The target was a DUF465 domain-containing protein from Thermodesulfobacteriales, or possibly one domain of it: MDKELIRQYAEKNPEIRELFERHQSLERELENLLRRVYLTSEEEIRKKQIQKEKLALKDRIYALIKREGG

The starting binder was an antibody Fv: VH: EVQLQESGPGLVKPSQSLSLTCTVTGYSSTSVYSWNWLRQLPGNKLEWMGYILSSGSTYYNPSLKRRISITRDTSKNQFFLQLNSVTTEDTATYYCARRTLVIVPYKHYWGQGTSVTVSS VL: DIQMTQTTSSLSASLGDRVTISCRASQDINKFLNWYQQKPDGTVKLLIYYASNLESGVPSRFSGSGSGTDYSLTISNLDQDDIATYFCQQDLFPPYTFGGGTKLEIK

The two are predicted to dock like this:
Amino acid sequence: MDKELIRQYAEKNPEIRELFERHQSLERELENLLRRVYLTSEEEIRKKQIQKEKLALKDRIYALIKREGG
Amino acid sequence: EVQLQESGPGLVKPSQSLSLTCTVTGYSSTSVYSWNWLRQLPGNKLEWMGYILSSGSTYYNPSLKRRISITRDTSKNQFFLQLNSVTTEDTATYYCARRTLVIVPYKHYWGQGTSVTVSS
Amino acid sequence: DIQMTQTTSSLSASLGDRVTISCRASQDINKFLNWYQQKPDGTVKLLIYYASNLESGVPSRFSGSGSGTDYSLTISNLDQDDIATYFCQQDLFPPYTFGGGTKLEIK
């Protein structure tokens, strides 16, 4: 994921900015989960959901960038 | 649960502006939301009209871009549609909807809809 | 704009049947596809998001599948409460366009 490219587009597109900020927030949450020795069943579900959402956010961000760039 | 309700006049004359209010009640999580207006035209034709984001940023369907305005009053949990220069082709059932921008959790609640007729 | 096509505008089936409603996008929408149910009184609710995820409170007899440009909604064990019109919507980027709807009738 090219974060510098995304930040450049986020300056001119607030939707990209909100999606990117959400992605960064989920990245931090995932890092916290991955530091743990054991995860509860609920935490394993949350981990998988975060990974799924991060992928979907990345795909949507790049689709919006492609539309903007033309 | 979250509930949305549209309100406003059911009859508007051609060339005037259509103004609708959506009132949001009930529990809201701290997710990232869009506040949307949609309409159903004759023939079951659903059209997404536009949204306003938590940031205040808006995006409008290009078919309506020059006539539509969406605004929000966060203090009253309300958001608003204004559609200018209406014609009989704007006769529709109008819906408001709030949805998360993300898929975890994904929540998308619609209002009950309000009928608006544009007629002399 | 991404066009969404539901080629079947109406469908008639019996209680207990299994039906499949199709939806096609004019370009790859990468599973950003929602299914909605509109009851005869006009109320709309989300059934399926991201092509295959069941919304909270929706019966498990509803399921979604597909990828790329081709998606489907399957309703198993049809119930009287399933009388409605079903819409697909692409959710990749605005304008978020809808299919023309498929009206389901129980005979």

Every structure and binding effect you will meet here was predicted, and none was measured. Numbering runs sequentially along each chain. Binder residues carry VH or VL, and unprefixed residues belong to the target.

The site was largely helical and rich in charge. At the start, CDR-H2 met P14, E15 and E18, while CDR-H3 reached R22 and the stretch from Q49 to R60. The VL loops ran along K52, A56, R60, A63, L64 and R67. Each candidate was made from the best design so far, the parent, and compared with it.

We began with VH Y51N, predicted to be a comparable hit to the parent. In CDR-H2, the tyrosine had lain against E15 and hydrogen-bonded to it. The mutant's pose was too uncertain to show how the shorter asparagine fared, and the parent stayed.

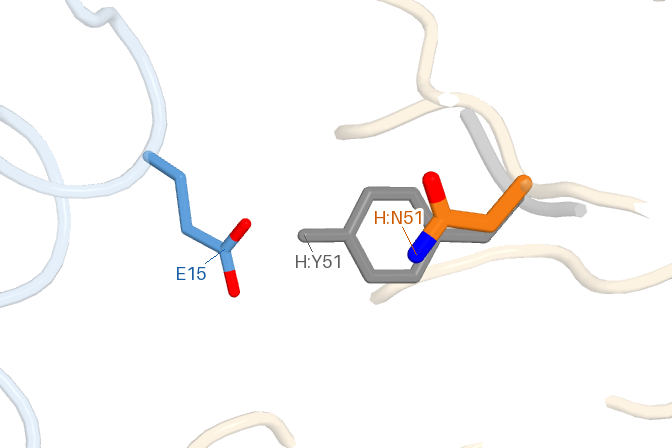
VH Y51N near E15, with the old side chain gray, the new one orange and target residues blue. In every panel, a dashed line is a polar contact in that particular model; only those that persist from model to model count as bonds in the text.

With VL D91N and P94S, the binder likely ranked below the parent. In CDR-L3, VL D91 had made a salt bridge and a backbone hydrogen bond to R60, and VL P94 a backbone hydrogen bond to R67. Losing the charge or the proline's rigidity may have hurt, but no reliable pose emerged to check either idea.

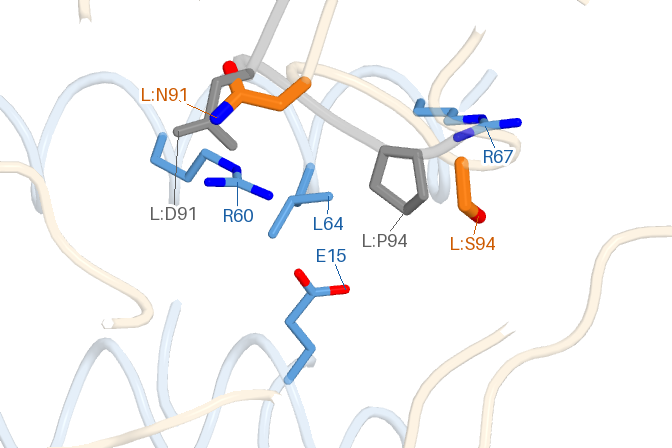
VL D91N and P94S with E15, R60, L64 and R67.

The VH S57Y and V104F variant was expected to bind far more tightly than the parent. In CDR-H2, tyrosine kept the serine's contact with P14. In CDR-H3, phenylalanine stayed against E53 but left Q49, and its backbone hydrogen bond moved from E53 to R22. VH V102 lost touch with E53, and VL D91 lost its salt bridge to R60. The broad rings may have covered the helical surface better, though this pair alone could not apportion the credit. It became the parent.

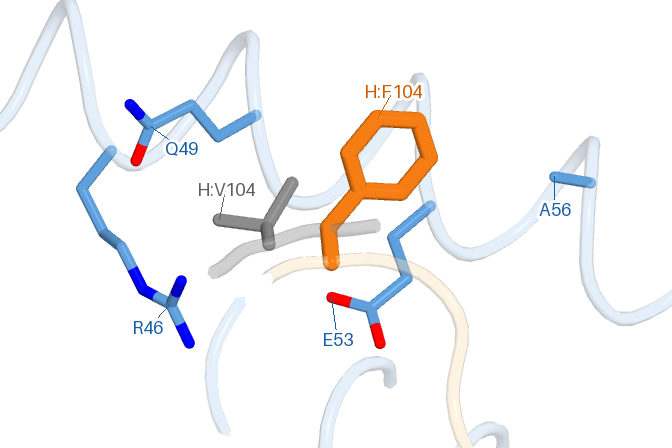
VH V104F with R46, Q49, E53 and A56.

In silico, VL F93S improved affinity over that parent. The CDR-L3 phenylalanine had rested against A63 and R67, which serine only grazed. VL P94 gained contact with L64, while VL Y96 lost its hydrogen bond to E15. Perhaps removing bulk let the loop settle closer. The serine was carried forward.

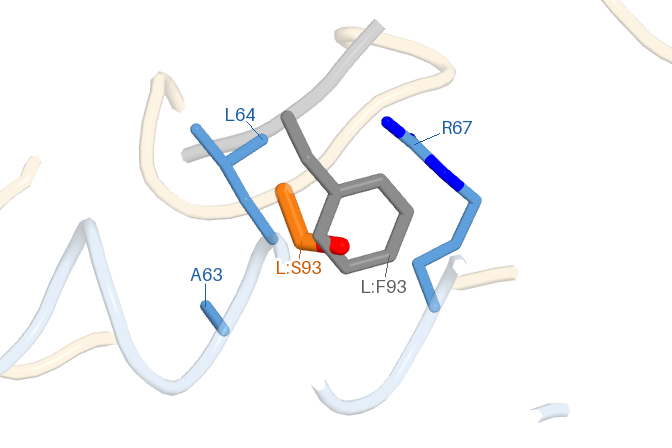
VL F93S with A63, L64 and R67.

VH V32L with VL L92D gave a weaker predicted hit than the parent. The CDR-H1 leucine met E18 just as valine had, but the CDR-L3 aspartate all but let go of A63, whose methyl group offers nothing to a charge. R67 traded its hydrogen bond with VH Y59 for bonds to VH Y51, VH Y57 and VL Y96. Those new bonds evidently did not rescue the pair.

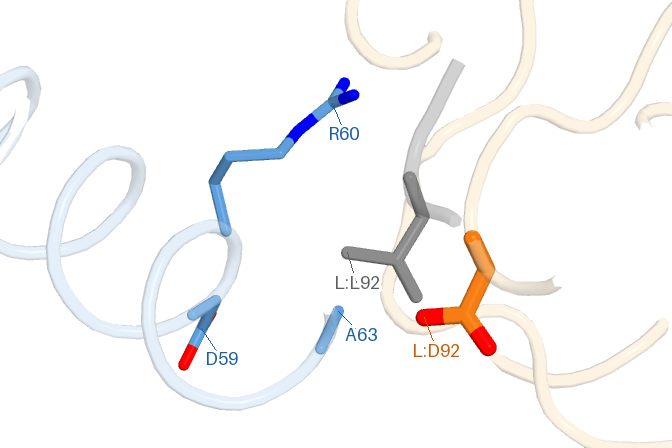
VL L92D with D59, R60 and A63.

With VH Y59F and L101Y, the binder likely ranked far below the parent. Without its hydroxyl, VH position 59 in CDR-H2 could no longer hydrogen-bond to R67. The CDR-H3 leucine had touched both E15 and E18, whereas tyrosine kept only E18, and VH Y51 also loosened against E15. Either the lost bond or the bulkier ring could have been responsible.

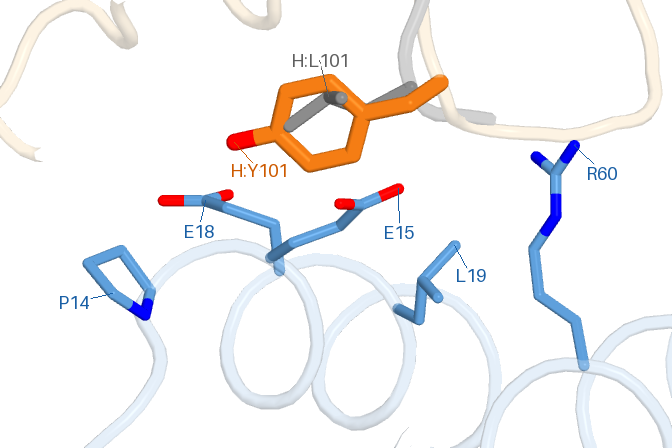
VH L101Y with P14, E15, E18, L19 and R60.

The VH I103A and F104L variant was expected to bind far less tightly. Isoleucine had covered A56 and L57, while alanine made no lasting contact. Leucine met A56 in place of the phenylalanine's K52, E53 and R22. The whole pose shifted, bringing CDR-H2 onto E18 and breaking the bond from VH Y59 to R67. Shrinking both side chains probably left too little nonpolar surface to seat CDR-H3.

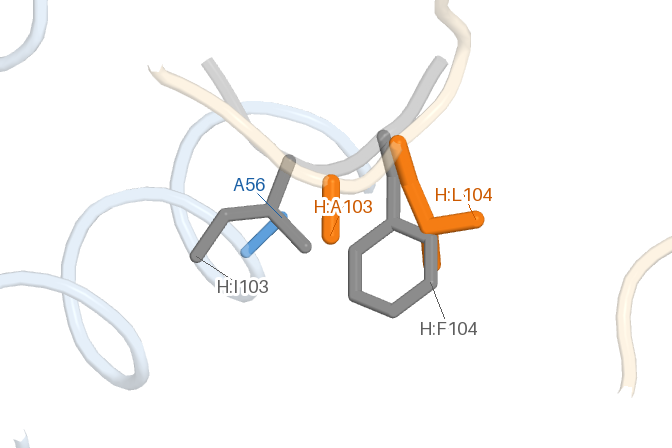
VH I103A and F104L near A56, with the old binder laid onto the new pose.

In silico, VH V102I was on par with the parent. Both branched side chains lay against R22, so the extra carbon in CDR-H3 seemed tolerated but found no new partner. Valine stayed.

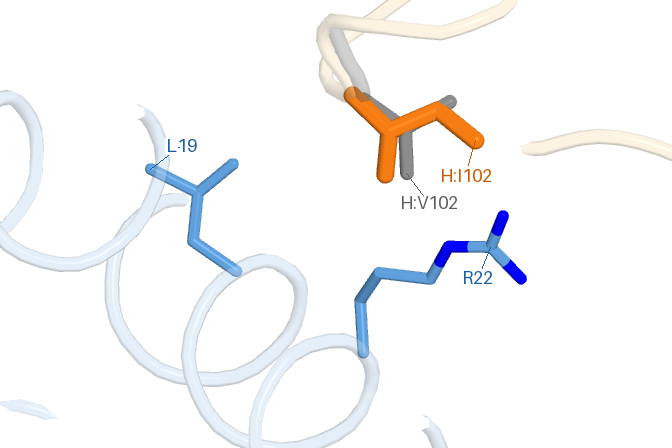
VH V102I with L19 and R22.

VH L53I with F104Y made a weaker predicted hit. In CDR-H2, leucine had spanned P14 and E15, while isoleucine, which branches nearer the backbone, reached only P14. Tyrosine preserved the E53 contact and the backbone bond to R22 but lost K52. Each mutation thus gave something up, and the added hydroxyl found no hydrogen-bond partner on the target.

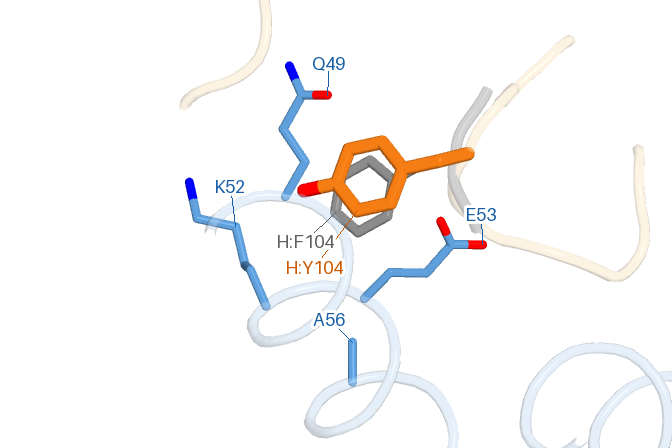
VH F104Y with Q49, K52, E53 and A56.

With VH Y57S and R99E, the binder likely ranked far below the parent. By now the tyrosine lay across N13 and P14 and hydrogen-bonded to N13. The CDR-H3 arginine formed a salt bridge with E15, despite sitting near the positive R60. Neither replacement held on to the target, and neighboring CDR-H2 contacts fell away too. Glutamate might have looked attractive beside R60, but it could not pair with the acidic E15.

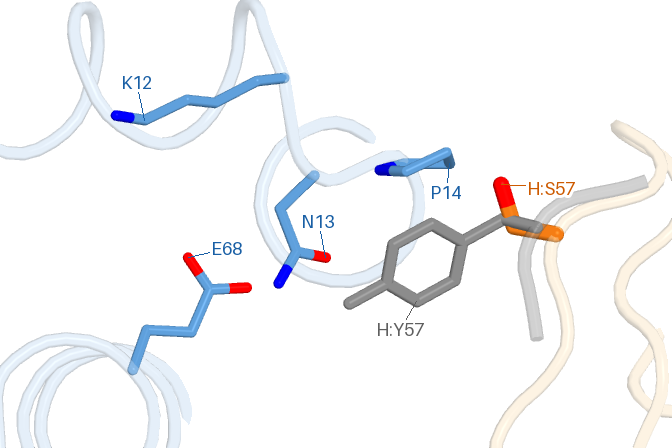
VH Y57S with K12, N13, P14 and E68.

The VL Y50F variant was expected to bind about as well as the parent. Either ring in CDR-L2 sat against K52 and A56, which suggested that the hydroxyl contributed little. The tyrosine was retained.

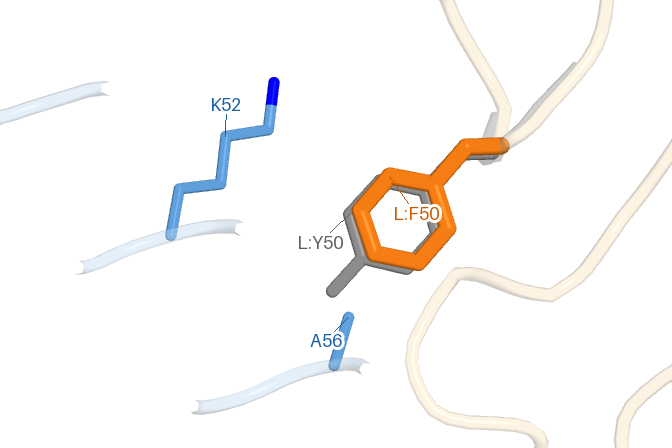
VL Y50F with K52 and A56.

In silico, VL N53R with L92H brought a steep decline in affinity. The CDR-L2 asparagine had only brushed K52, but arginine put a positive charge beside that lysine, and both VH F104 and VL Y50 lost contact with it. Histidine still met A63, as leucine had. Repulsion was the likelier explanation, although the histidine could not be cleared.

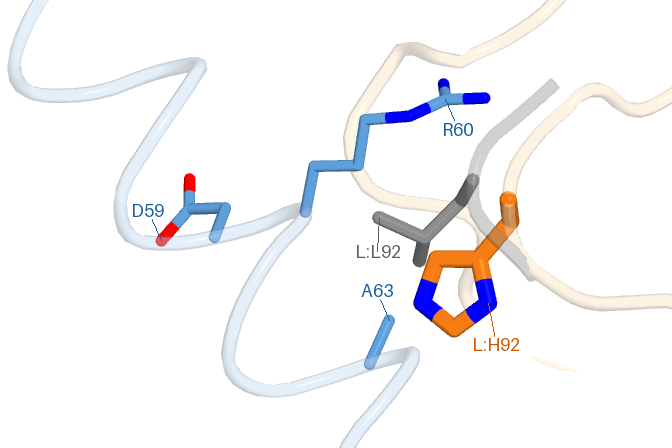
VL L92H with D59, R60 and A63.

VH F104V, a return to the starting residue, was a far weaker predicted hit. Valine kept K52 but lost E53 and the backbone bond to R22. Nearby, VH L101 came off E15 and VH I103 off L57, although VL Y96 regained its bond to E15. This single mutation isolated the value of the phenylalanine, whose ring seemed to help position the rest of CDR-H3.

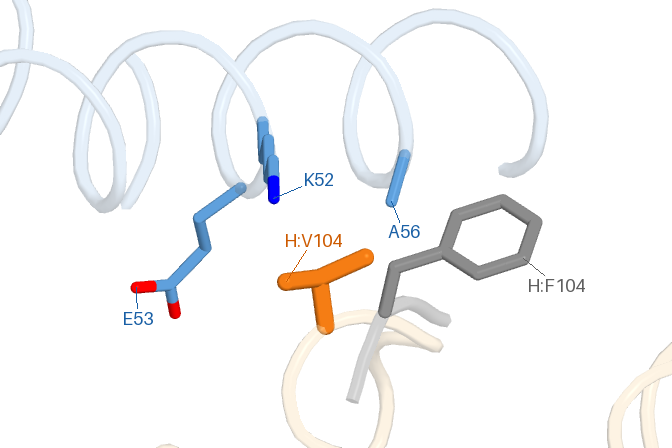
VH F104V with K52, E53 and A56, the old binder laid onto the new pose.

With VH Y57S and F104V together, the binder again likely ranked far below the parent. Serine touched P14 but not N13, and valine met only A56. The pose shifted, drawing CDR-H2 toward E18 while VH Y59 released R67 and VH V102 left R22. Since the valine alone had already been so costly, the tyrosine's own share remained unknown.

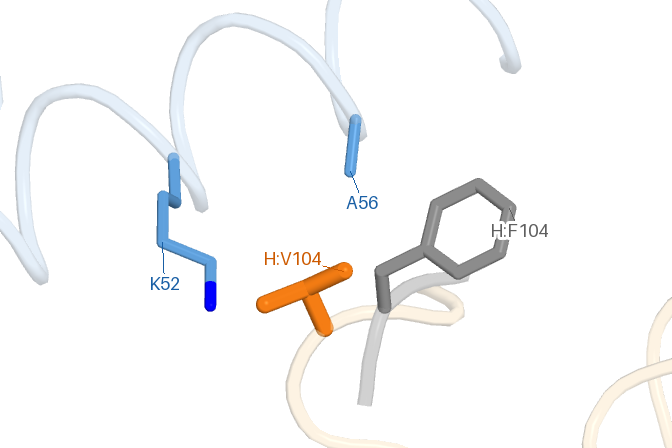
VH F104V with K52 and A56, the old binder laid onto the new pose.

The VH Y51W and Y59L variant was expected to bind far less tightly. Tryptophan still lay against E15 but without the tyrosine's hydrogen bond, and leucine lost R67 altogether. Asparagine at VH position 51 had earlier seemed neutral, so suspicion fell on the lost R67 bond or on the tryptophan's bulk.

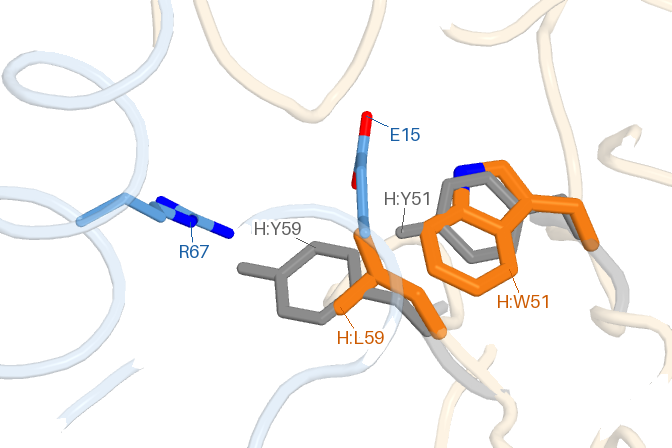
VH Y51W and Y59L with E15 and R67.

In silico, affinity dropped sharply with VL Y50I and Y96F. Isoleucine gave up both K52 and A56. In CDR-L3, the tyrosine had only skimmed E15 and L64, and phenylalanine leaned on R60 instead. Given that VL Y50F had been tolerated, a flat ring probably suited VL position 50, though the second mutation may have shared the blame.

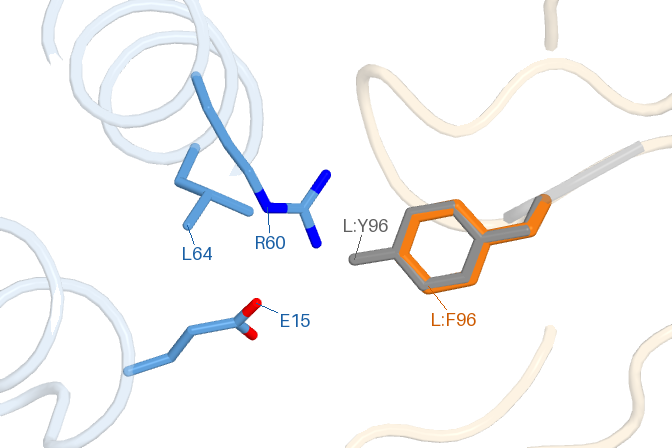
VL Y96F with E15, R60 and L64.

VL N30D was a far weaker predicted hit. The CDR-L1 asparagine had hardly reached D59, and aspartate, almost identical in shape, placed a negative charge next to it. VH I103 also lost L57, while VL Y96 gained a bond to E15. Repulsion was the natural reading, so even a marginal contact position could apparently be costly.

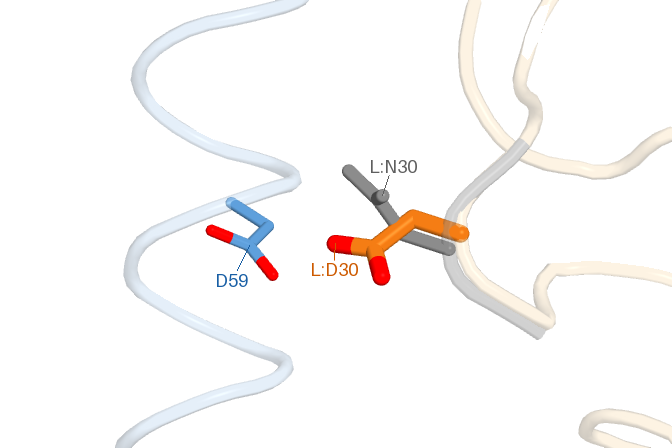
VL N30D beside D59.

With VH I103P and VL N30L, the binder likely ranked above the parent. Proline covered A56 and L57 as isoleucine had, and may have stiffened CDR-H3. Leucine turned the faint approach to D59 into a real contact without adding charge. VH F104 lost its backbone bond to R22, so that bond appeared dispensable. Neither mutation was tested alone, and both were kept.

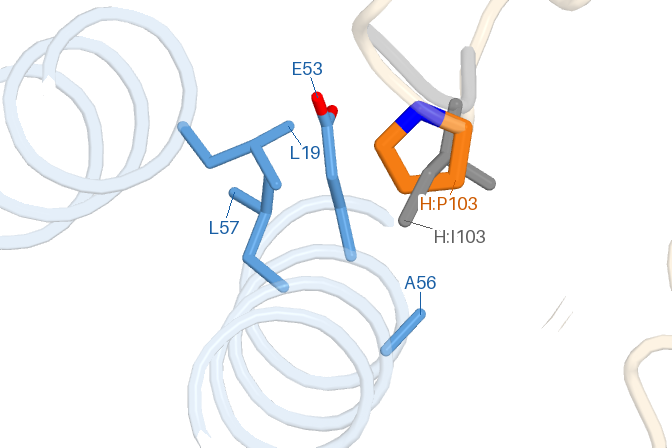
VH I103P with L19, E53, A56 and L57.

That candidate was the best overall, predicted to bind far better than the start and with a confidently modelled interface. It carried VH S57Y, I103P and V104F, together with VL N30L and F93S.

Its sequence was: VH: EVQLQESGPGLVKPSQSLSLTCTVTGYSSTSVYSWNWLRQLPGNKLEWMGYILSSGYTYYNPSLKRRISITRDTSKNQFFLQLNSVTTEDTATYYCARRTLVPFPYKHYWGQGTSVTVSS VL: DIQMTQTTSSLSASLGDRVTISCRASQDILKFLNWYQQKPDGTVKLLIYYASNLESGVPSRFSGSGSGTDYSLTISNLDQDDIATYFCQQDLSPPYTFGGGTKLEIK

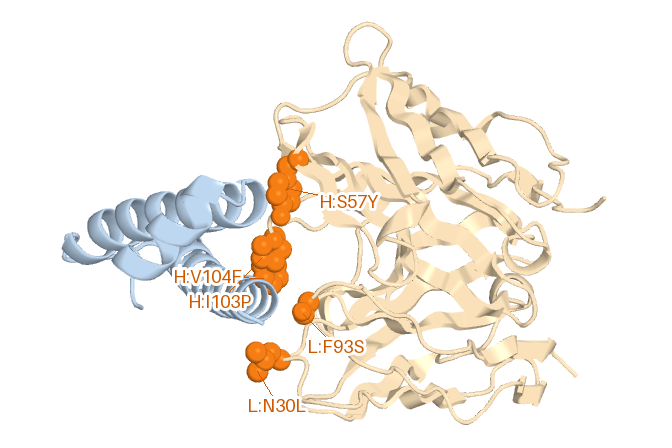
The final complex, target pale blue and binder pale orange, with side chains that differ from the start as orange spheres.

So what did this target want? Above all, the predictions favored nonpolar cover over K52, E53, A56 and L57. The clearest case was phenylalanine at VH 104, supported by proline or isoleucine at VH 103 and an aromatic ring at VL 50. Valine or isoleucine served equally at VH 102, against R22.

Around that core, on evidence from paired mutations, they favored tyrosine at VH 57 over N13 and P14, tyrosine at VH 59 to bond with R67, and arginine at VH 99 to pair with E15. The best design also had leucines at VH 53, VH 101, VL 30 and VL 92, and kept VL D91 and VL P94 for their backbone bonds to R60 and R67. At VL 93, a small serine was preferred to phenylalanine.

What the predictions argued against was shrinking the side chains at VH 103 and 104 to alanine or valine respectively, giving up the hydroxyl at VH 59, and setting like charge against the target, most clearly an acid beside D59 and probably a base beside K52.